# Shaping a minibinder for a clam collagen-like protein

The surface covered by this binder was a patch of strands and loops on the collagen alpha-1(X) chain-like protein of Mercenaria mercenaria. It offered a tryptophan, a phenylalanine and a valine for nonpolar packing, along with charged side chains and loop backbone available for hydrogen bonds. The binder was a helical miniprotein of 70 residues. All structures and effects described here came from a structure prediction model, and real binding may differ.

Target sequence: MQSTSIAATIQFNKTRTPNVAFRAILSKNLGKVTAGKVIVFDQVDLNHGNAYGARHGFFTAPYNGTYLFSMGLGNPAGKPGAFFLRKNGKGIEYAFAGHTTGWNMGGITTVAELSVDDQVWIEGEGYISGAYATARYHTSFSGVLLNAN

Starting binder sequence: MLTEEEREDAEFFLKTFRRVAKTALEPYKKTGDKAKALRYLFNFIEANAPNEVARAEALKIVAELIKEMN

Backbone model:
């Protein structure tokens, strides 16, 4: 305990990443998702830091840092879905599934630098027919803070 | 008349929408594609505004931004 000092405490705090992570899925299938529609993942089973808002579908960064985001999208034949991962409205990744003759999976796994209050969400591409997203663990949205700045 | 919850929804949406609008204008300044930026903003409002008060206020924000684009 005598080796613990203010300097050691400051160094420990500088290297410690706050626990910010979420995982959310859909309780029901979504059809007719139009262009620009923010997907509200209403069934949240993990929300450390309370940064994911299930009321409006936004992840809001509580810290400056590097974050990992992931979306899974699994759709049956004939039910295409296309979705953007958006940061403050800028599309940074794209997921696509369901335009084939069988079930298939699309997805996103990416990193993003965020500042405090930056928002990240999944948004319907909604080209012509409206996007489809299959309920429960076929479609998911997750994120984690890797390093706080 | 809006309930307290509906007013709070509108305020949250408008805070987010201002951020979205600034981000959407970034490509316009680089490419000059005003129509694309406006299409995205109108689509965002139609898809996500939680109530008519939020929709009306967001449209006013777009109108002011159009004036500033000149």
């Amino acid at each position: 305990m005598q080796s613990t000092s203010i300097a050691a405490t400051i160094q420990f705090n500088k290297t410690r990443t706050p626990n910010v992570a979420f995982r959310a899925i859909l309780s029901k299938n979504l059809g007719k998702v139009t262009a620009g529609k923010v997907i509200v993942f209403d069934q949240v089973d993990l929300n450390h830091g309370n940064a994911y808002g299930a009321r409006h579908g936004f992840f809001t960064a509580p810290y400056n840092g590097t974050y990992l985001f992931s979306m899974g999208l699994g759709n049956p034949a004939g039910k295409p879905g296309a979705f953007f991962l958006r940061k403050n409205g800028k599309g940074i990744e794209y997921a696509f599934a369901g335009h084939t003759t069988g079930w298939n999976m699309g997805g996103i796994t990416t990193v993003a630098e965020l500042s405090v209050d930056d928002q990240v969400w999944i948004e319907g591409e909604g080209y012509i027919s409206g996007a489809y997203a299959t309920a429960r663990y076929h479609t998911s949205f997750s994120g984690v803070l890797l390093n706080a700045n | 008349m809006l309930t307290e919850e509906e007013r709070e929804d509108a305020e949250f949406f408008l805070k987010t929408f201002r951020r979205v609008a600034k981000t959407a204008l970034e490509p316009y300044k680089k490419t000059g594609d005003k129509a694309k930026a406006l299409r995205y903003l109108f689509n965002f409002i139609e898809a996500n505004a939680p109530n008519e008060v939020a929709r009306a206020e967001a449209l006013k924000i777009v109108a002011e931004l159009i004036k500033e684009m000149n």

The starting binder met the target with its first and second helices. On helix 1, E5 and D9 formed salt bridges with target R55, and F12 lay against target H56 and F58. Further along, T16 touched target F58 and hydrogen-bonded to Q119, V20 rested on target G89 and W121, and T23 hydrogen-bonded to the backbone of target N88.

On helix 2, Y40 leaned on target R86 and hydrogen-bonded to E123, while F44 covered target V38 and W121. Binder A47 and N48 held the target's G36 to V38 stretch through hydrogen bonds involving the backbone. A script chose the changes, building each variant on the best design so far.

1. E5D/A47V left the prediction about the same, and neither change was kept. Aspartate has glutamate's charge but is one carbon shorter, and D5 on helix 1 lost the salt bridge to target R55. On helix 2, V47 kept the backbone hydrogen bond to target K37 and added contact with G36. Elsewhere, binder N43 gained a hydrogen bond to the backbone of target A35, while binder Y40 lost its bond to target E123. These gains and losses may have offset one another.

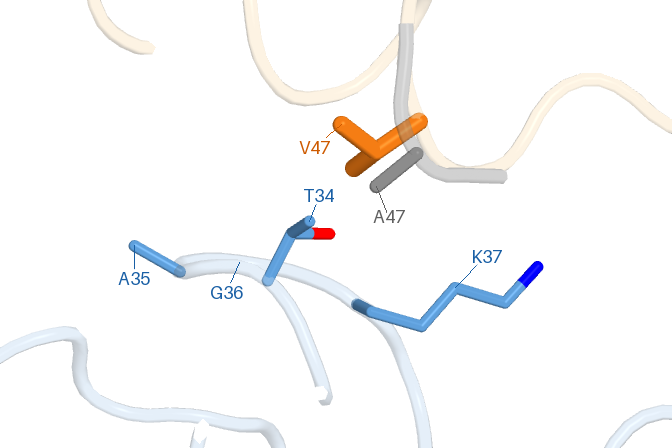
A47V beside target T34, A35, G36 and K37, with the old side chain in gray, the new one in orange and the target's residues in blue. Each close-up shows one of several predicted models, with close polar atoms joined by dashes; the text counts only contacts that most of the models share.

2. R19Y/F44Y gave a poorer predicted binder than the starting design and was dropped. Binder R19 on helix 1 had only grazed target N88, D117 and Q119, whereas F44 had sat against target V38 and W121. The variant could not be placed reliably on the target, so its new contacts were unknown. A hydroxyl may have been unwelcome on the nonpolar surface under position 44, or a ring unsuitable at 19, but the effects could not be separated.

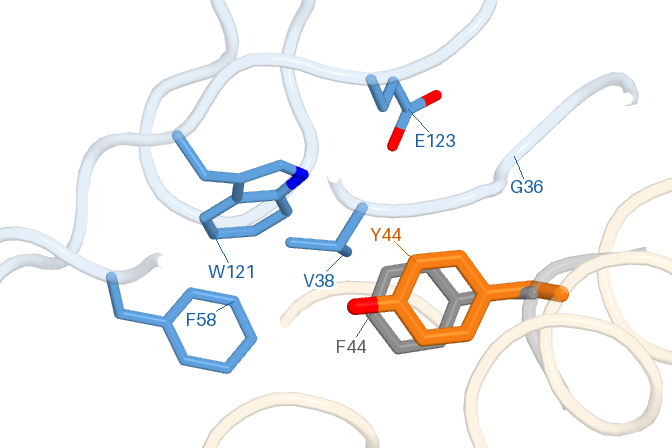
F44Y shown with target G36, V38, F58, W121 and E123.

3. R19F, made alone, had a negative predicted effect, so the starting design stayed in place. Again there was no dependable model of the complex. Although the arginine had made little contact, its target neighbours N88, D117 and Q119 were all polar or acidic. A flexible, positively charged side chain plausibly suited that setting better than a rigid ring with no hydrogen-bonding groups.

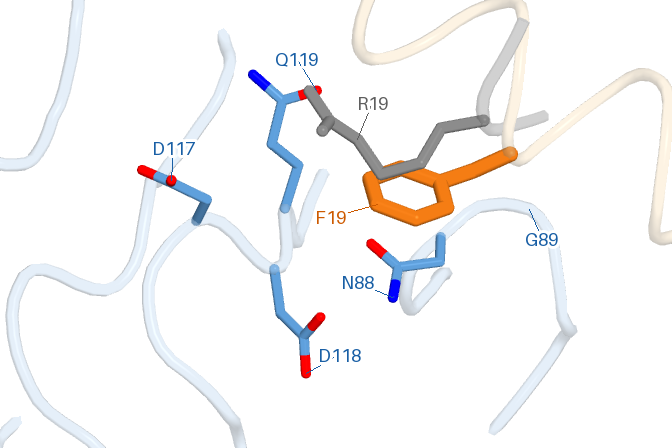
R19F near target N88, G89, D117, D118 and Q119.

4. N43K brought a predicted gain and became the best design so far. Position 43 lay on helix 2 at the margin of the interface, where asparagine had only brushed target A35. The longer, positively charged lysine did no more than that, so the contacts did not explain the improvement.

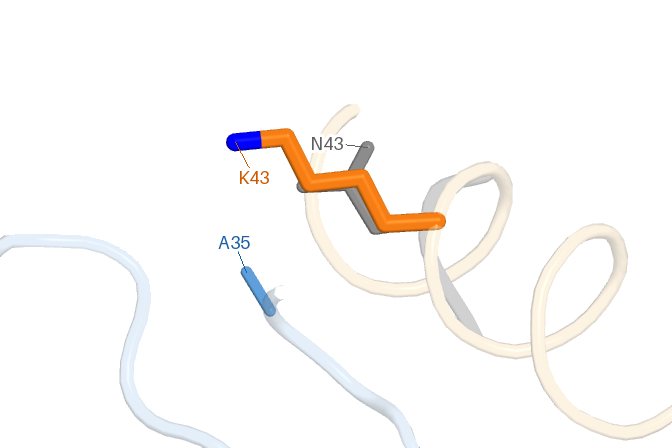
N43K next to target A35.

5. With Y40L/A47S, the modelled interface deteriorated sharply, and the N43K design was retained. No trustworthy binding arrangement emerged. Binder Y40 had lain against target R86 and hydrogen-bonded to E123, and leucine has neither the reach nor the polar tip for that bond. Serine, meanwhile, put a hydroxyl where A47 had nestled against target K37. Losing a partner for E123 was a plausible cause, though either change could have contributed.

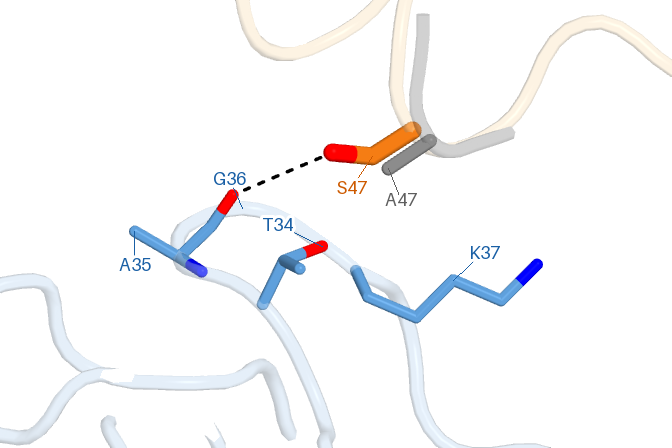
A47S alongside target T34, A35, G36 and K37.

6. E5D/F44M produced a predicted loss and was set aside. As before, D5 fell short of a salt bridge with target R55. On helix 2, the flexible methionine made only glancing contact with target G36, V38 and W121, where phenylalanine's broad ring had covered the latter pair. Both helices thus gave up contact, and either loss could have mattered.

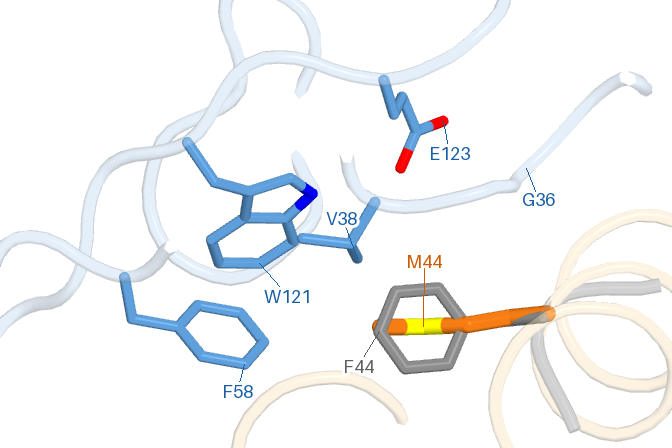
F44M among target G36, V38, F58, W121 and E123.

7. D9E/Y40F was a much poorer predicted binder and was not carried forward. Its position on the target was too uncertain to read contacts from. Glutamate kept the charge that binder D9 had used to pair with target R55, but its extra length may have disturbed the geometry. Phenylalanine kept the ring of Y40 while removing the hydroxyl that bonded to target E123. As in variant 5, a large loss accompanied a nonpolar residue at 40, although neither variant isolated it.

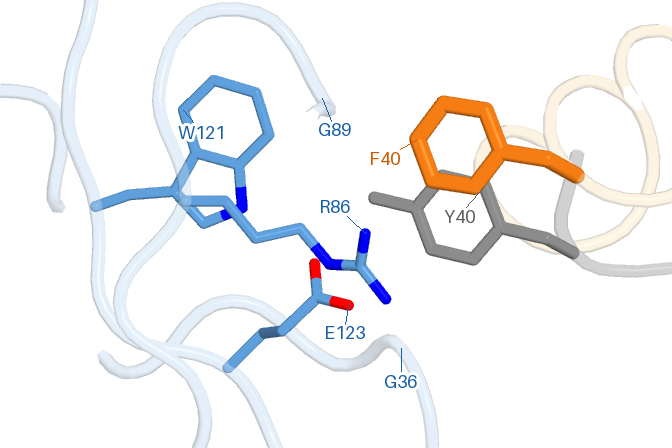
Y40F with target G36, R86, G89, W121 and E123.

8. The predicted effect of T16N/A47V was negative, and both changes were discarded. On helix 1, N16 reproduced threonine's contact with target F58 and its hydrogen bond to Q119. The bulkier V47 spread across target T34, G36 and K37, but this time lacked the backbone hydrogen bond to K37. That missing bond may have counted, yet valine had preserved it in variant 1, so A47V alone could not be blamed.

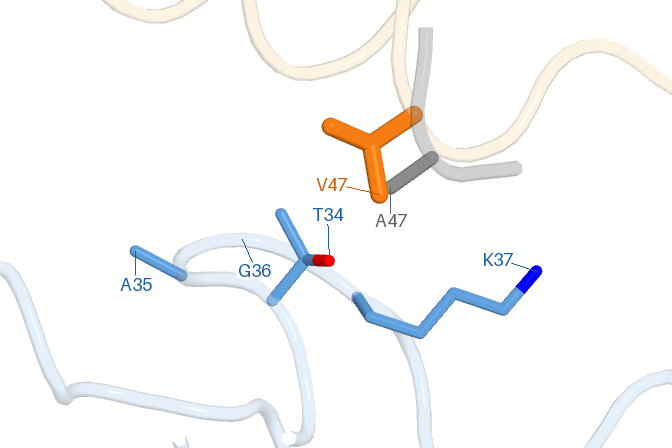
A47V and the target loop residues T34, A35, G36 and K37.

9. D9S/F12M led to a predicted loss, leaving N43K as the best design so far. The short, neutral S9 had no lasting contact with the target, so its salt bridge to R55 was gone, and binder E5 let go of R55 as well. M12 still touched target H56 but no longer reached F58. This end of helix 1 had lost both its charge pairing and its contact between aromatic rings, which probably accounted for the result.

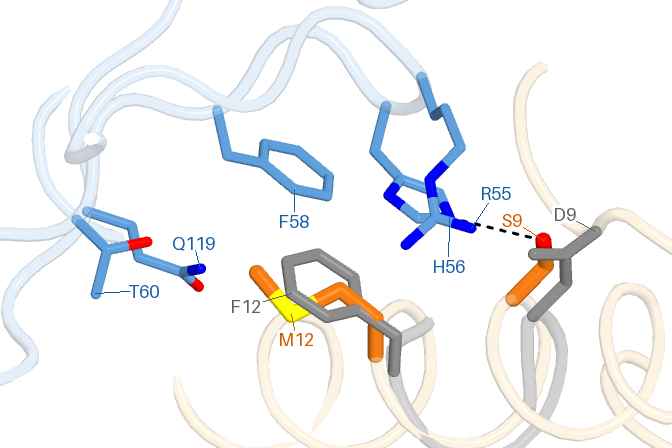
F12M and D9S with target R55, H56, F58, T60 and Q119.

10. After R19Q/V20L, the modelled interface deteriorated, and the pair was rejected. In the N43K design, binder R19 lay against target N88 and D117, whereas the shorter, uncharged glutamine reached only N88. L20 kept valine's contact with target W121 and also touched G89. Withdrawing a positive charge from the acidic D117 would fit the earlier losses at position 19, although the larger leucine might also have fitted less well.

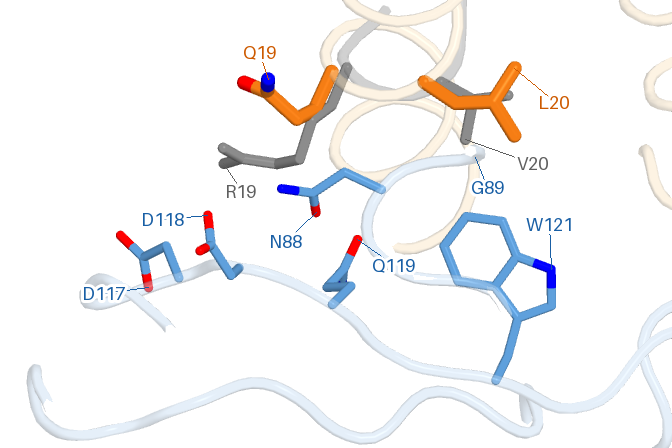
V20L and R19Q near target N88, G89, D117, Q119 and W121.

11. A47S/N48K caused a large predicted loss and was not kept. The model found no convincing placement for this binder. The amide of binder N48 had hydrogen-bonded to the backbone of target G36 and V38, an arrangement that lysine, which is longer and can only donate hydrogen bonds, would struggle to copy. It would also bring a positive charge near target K37. Still, A47S had now appeared in two large losses, and its share remained unknown.

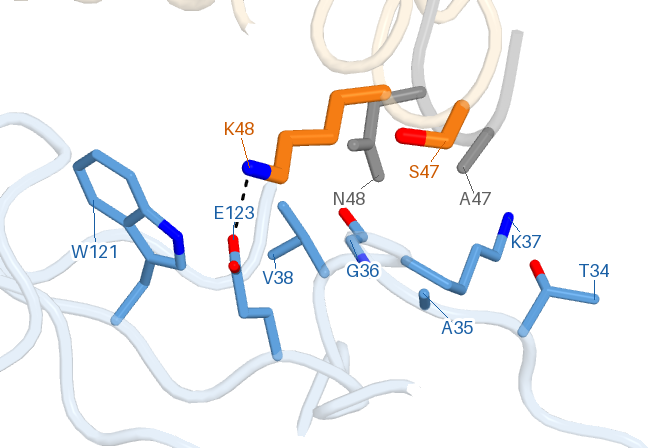
N48K and A47S beside target T34 to V38, W121 and E123.

12. Y40E on its own made a poorer predicted binder, so tyrosine stayed. Where Y40 had engaged target R86 and E123, glutamate made no persistent contact at all. An acid might in principle have paired with R86, but it also faced the like charge of E123. The result suggested that engaging E123 was an important part of this position's role.

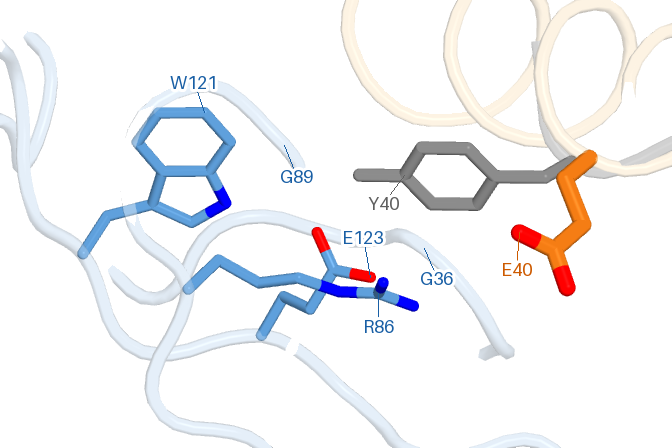
Y40E shown with target G36, R86, G89, W121 and E123.

13. With T23S/Y40R, the modelled interface improved, and both changes joined N43K in the best design so far. R40 formed a salt bridge with target E123 and a hydrogen bond to the backbone of G89, despite lying near the positive R86. On helix 1, the smaller S23 bonded to the backbone of target G89, where threonine had used N88. Binder T16 gained contact with target W121 as binder F44 lost it, and binder R19 gained a hydrogen bond to target N88 and contact with Q119. The charge pairing with E123 fitted the earlier results at position 40, but the gain belonged to the changes together.

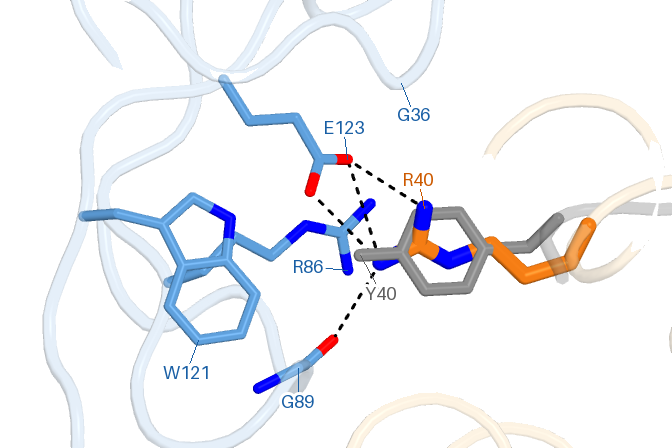
Y40R among target G36, R86, G89, W121 and E123.

14. K36A/K43D had a positive predicted effect and became the new best design so far. Both positions lay on helix 2. Binder residue 36 had no stable target contact as either lysine or alanine, while D43 settled against target A35, which lysine had only skimmed. That closer fit may have helped, as might alanine's preference for helices. Since lysine at 43 had earlier improved on asparagine, no simple charge rule explained this position.

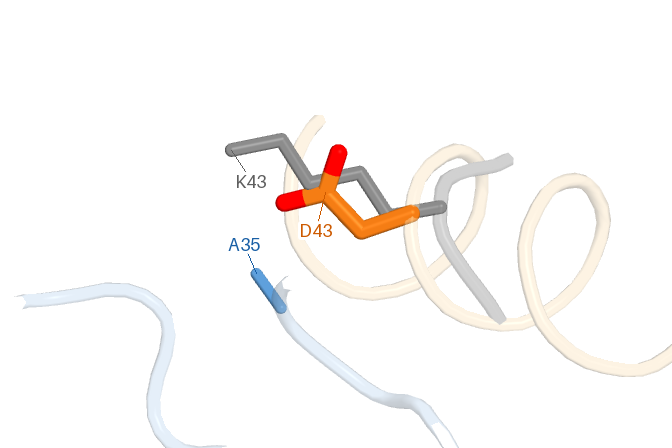
K43D next to target A35.

15. R7Q made no appreciable difference to the prediction and was not adopted. Position 7 lay on helix 1 between E5 and D9, but neither arginine nor glutamine there maintained contact with the target. Neighbours in a helix point in different directions, which probably explains why this charge could be removed with so little consequence.

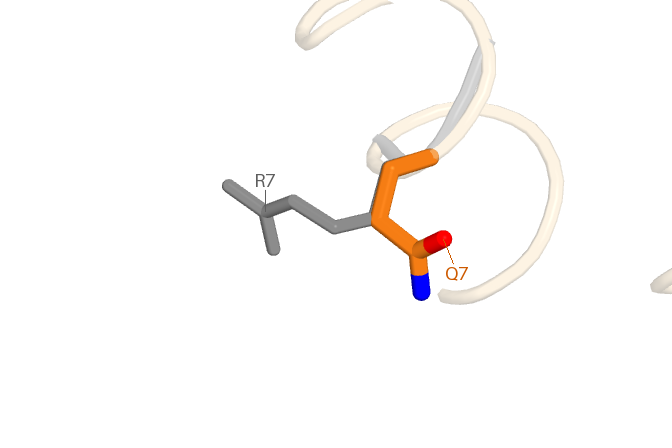
R7Q on the binder, with no target residue close enough to be drawn.

16. R19K/P27A was about as good a predicted binder as the best design so far, which stayed unchanged. K19 kept contact with target N88 and Q119 and the hydrogen bond to the backbone of D117, but lacked arginine's other hydrogen bonds and its salt bridge. Position 27, also on helix 1, had no regular target contact before or after. Binder K15 lost its salt bridge to target D117, binder S23 lost its bond to target G89 and contact with K90, and binder K30 came near the like charge of target K90. Binder F44 did regain target W121, but the contacts did not fully explain the even outcome.

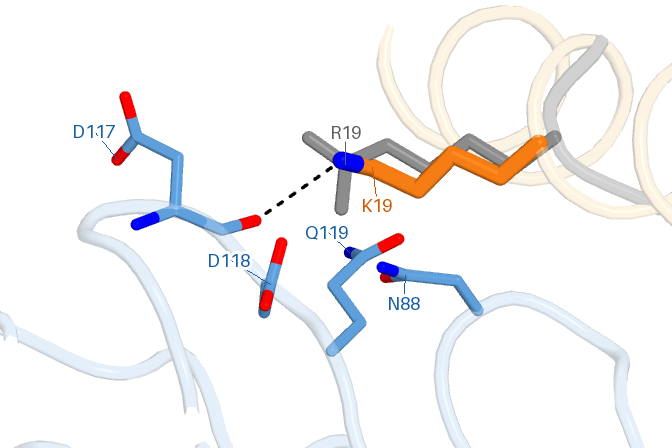
R19K near target N88, D117, D118 and Q119.

The best design overall was variant 14, which carried T23S/K36A/Y40R/N43D relative to the start. It was a far better predicted binder than the starting design, and its interface was modelled with confidence.

Final binder sequence: MLTEEEREDAEFFLKTFRRVAKSALEPYKKTGDKAAALRRLFDFIEANAPNEVARAEALKIVAELIKEMN

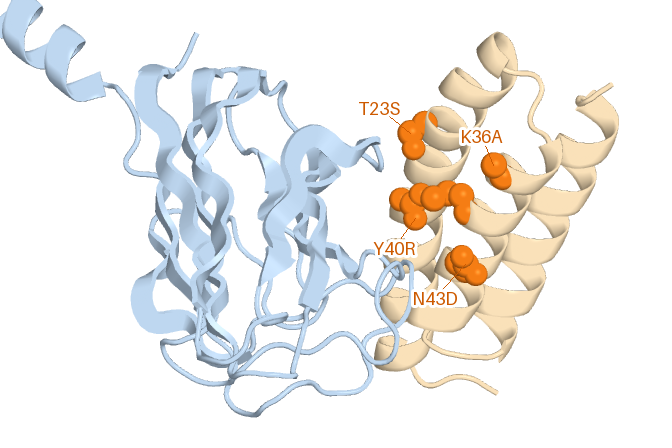
The whole final complex, with the target in pale blue, the binder in pale orange and the side chains that differ from the start as orange spheres.

On helix 1, the predictions favored acidic residues able to reach target R55, as E5 and D9 did, and an aromatic F12 against target H56 and F58. Compact T16 and V20 covered target W121, with T16 also bonding to Q119, and a small hydroxyl side chain at 23 met the target's loop backbone. Position 19 did best with a long, positive side chain near target N88, D117 and Q119, supported by binder K15. Variants with an aromatic residue or glutamine at 19 all fell behind.

On helix 2, the predictions favored a residue at 40 able to donate a hydrogen bond to target E123, with arginine, alongside S23, faring best. They also favored keeping F44 on target V38, and A47 and N48 along the target's G36 to V38 stretch, with D43 against target A35 in the company of A36. The clearest things to avoid were an acid at 40 and phenylalanine at 19, each tested alone. Paired changes also argued, less directly, against a nonpolar residue at 40, methionine in place of F12 or F44, tyrosine at 44, serine at 47 and lysine at 48.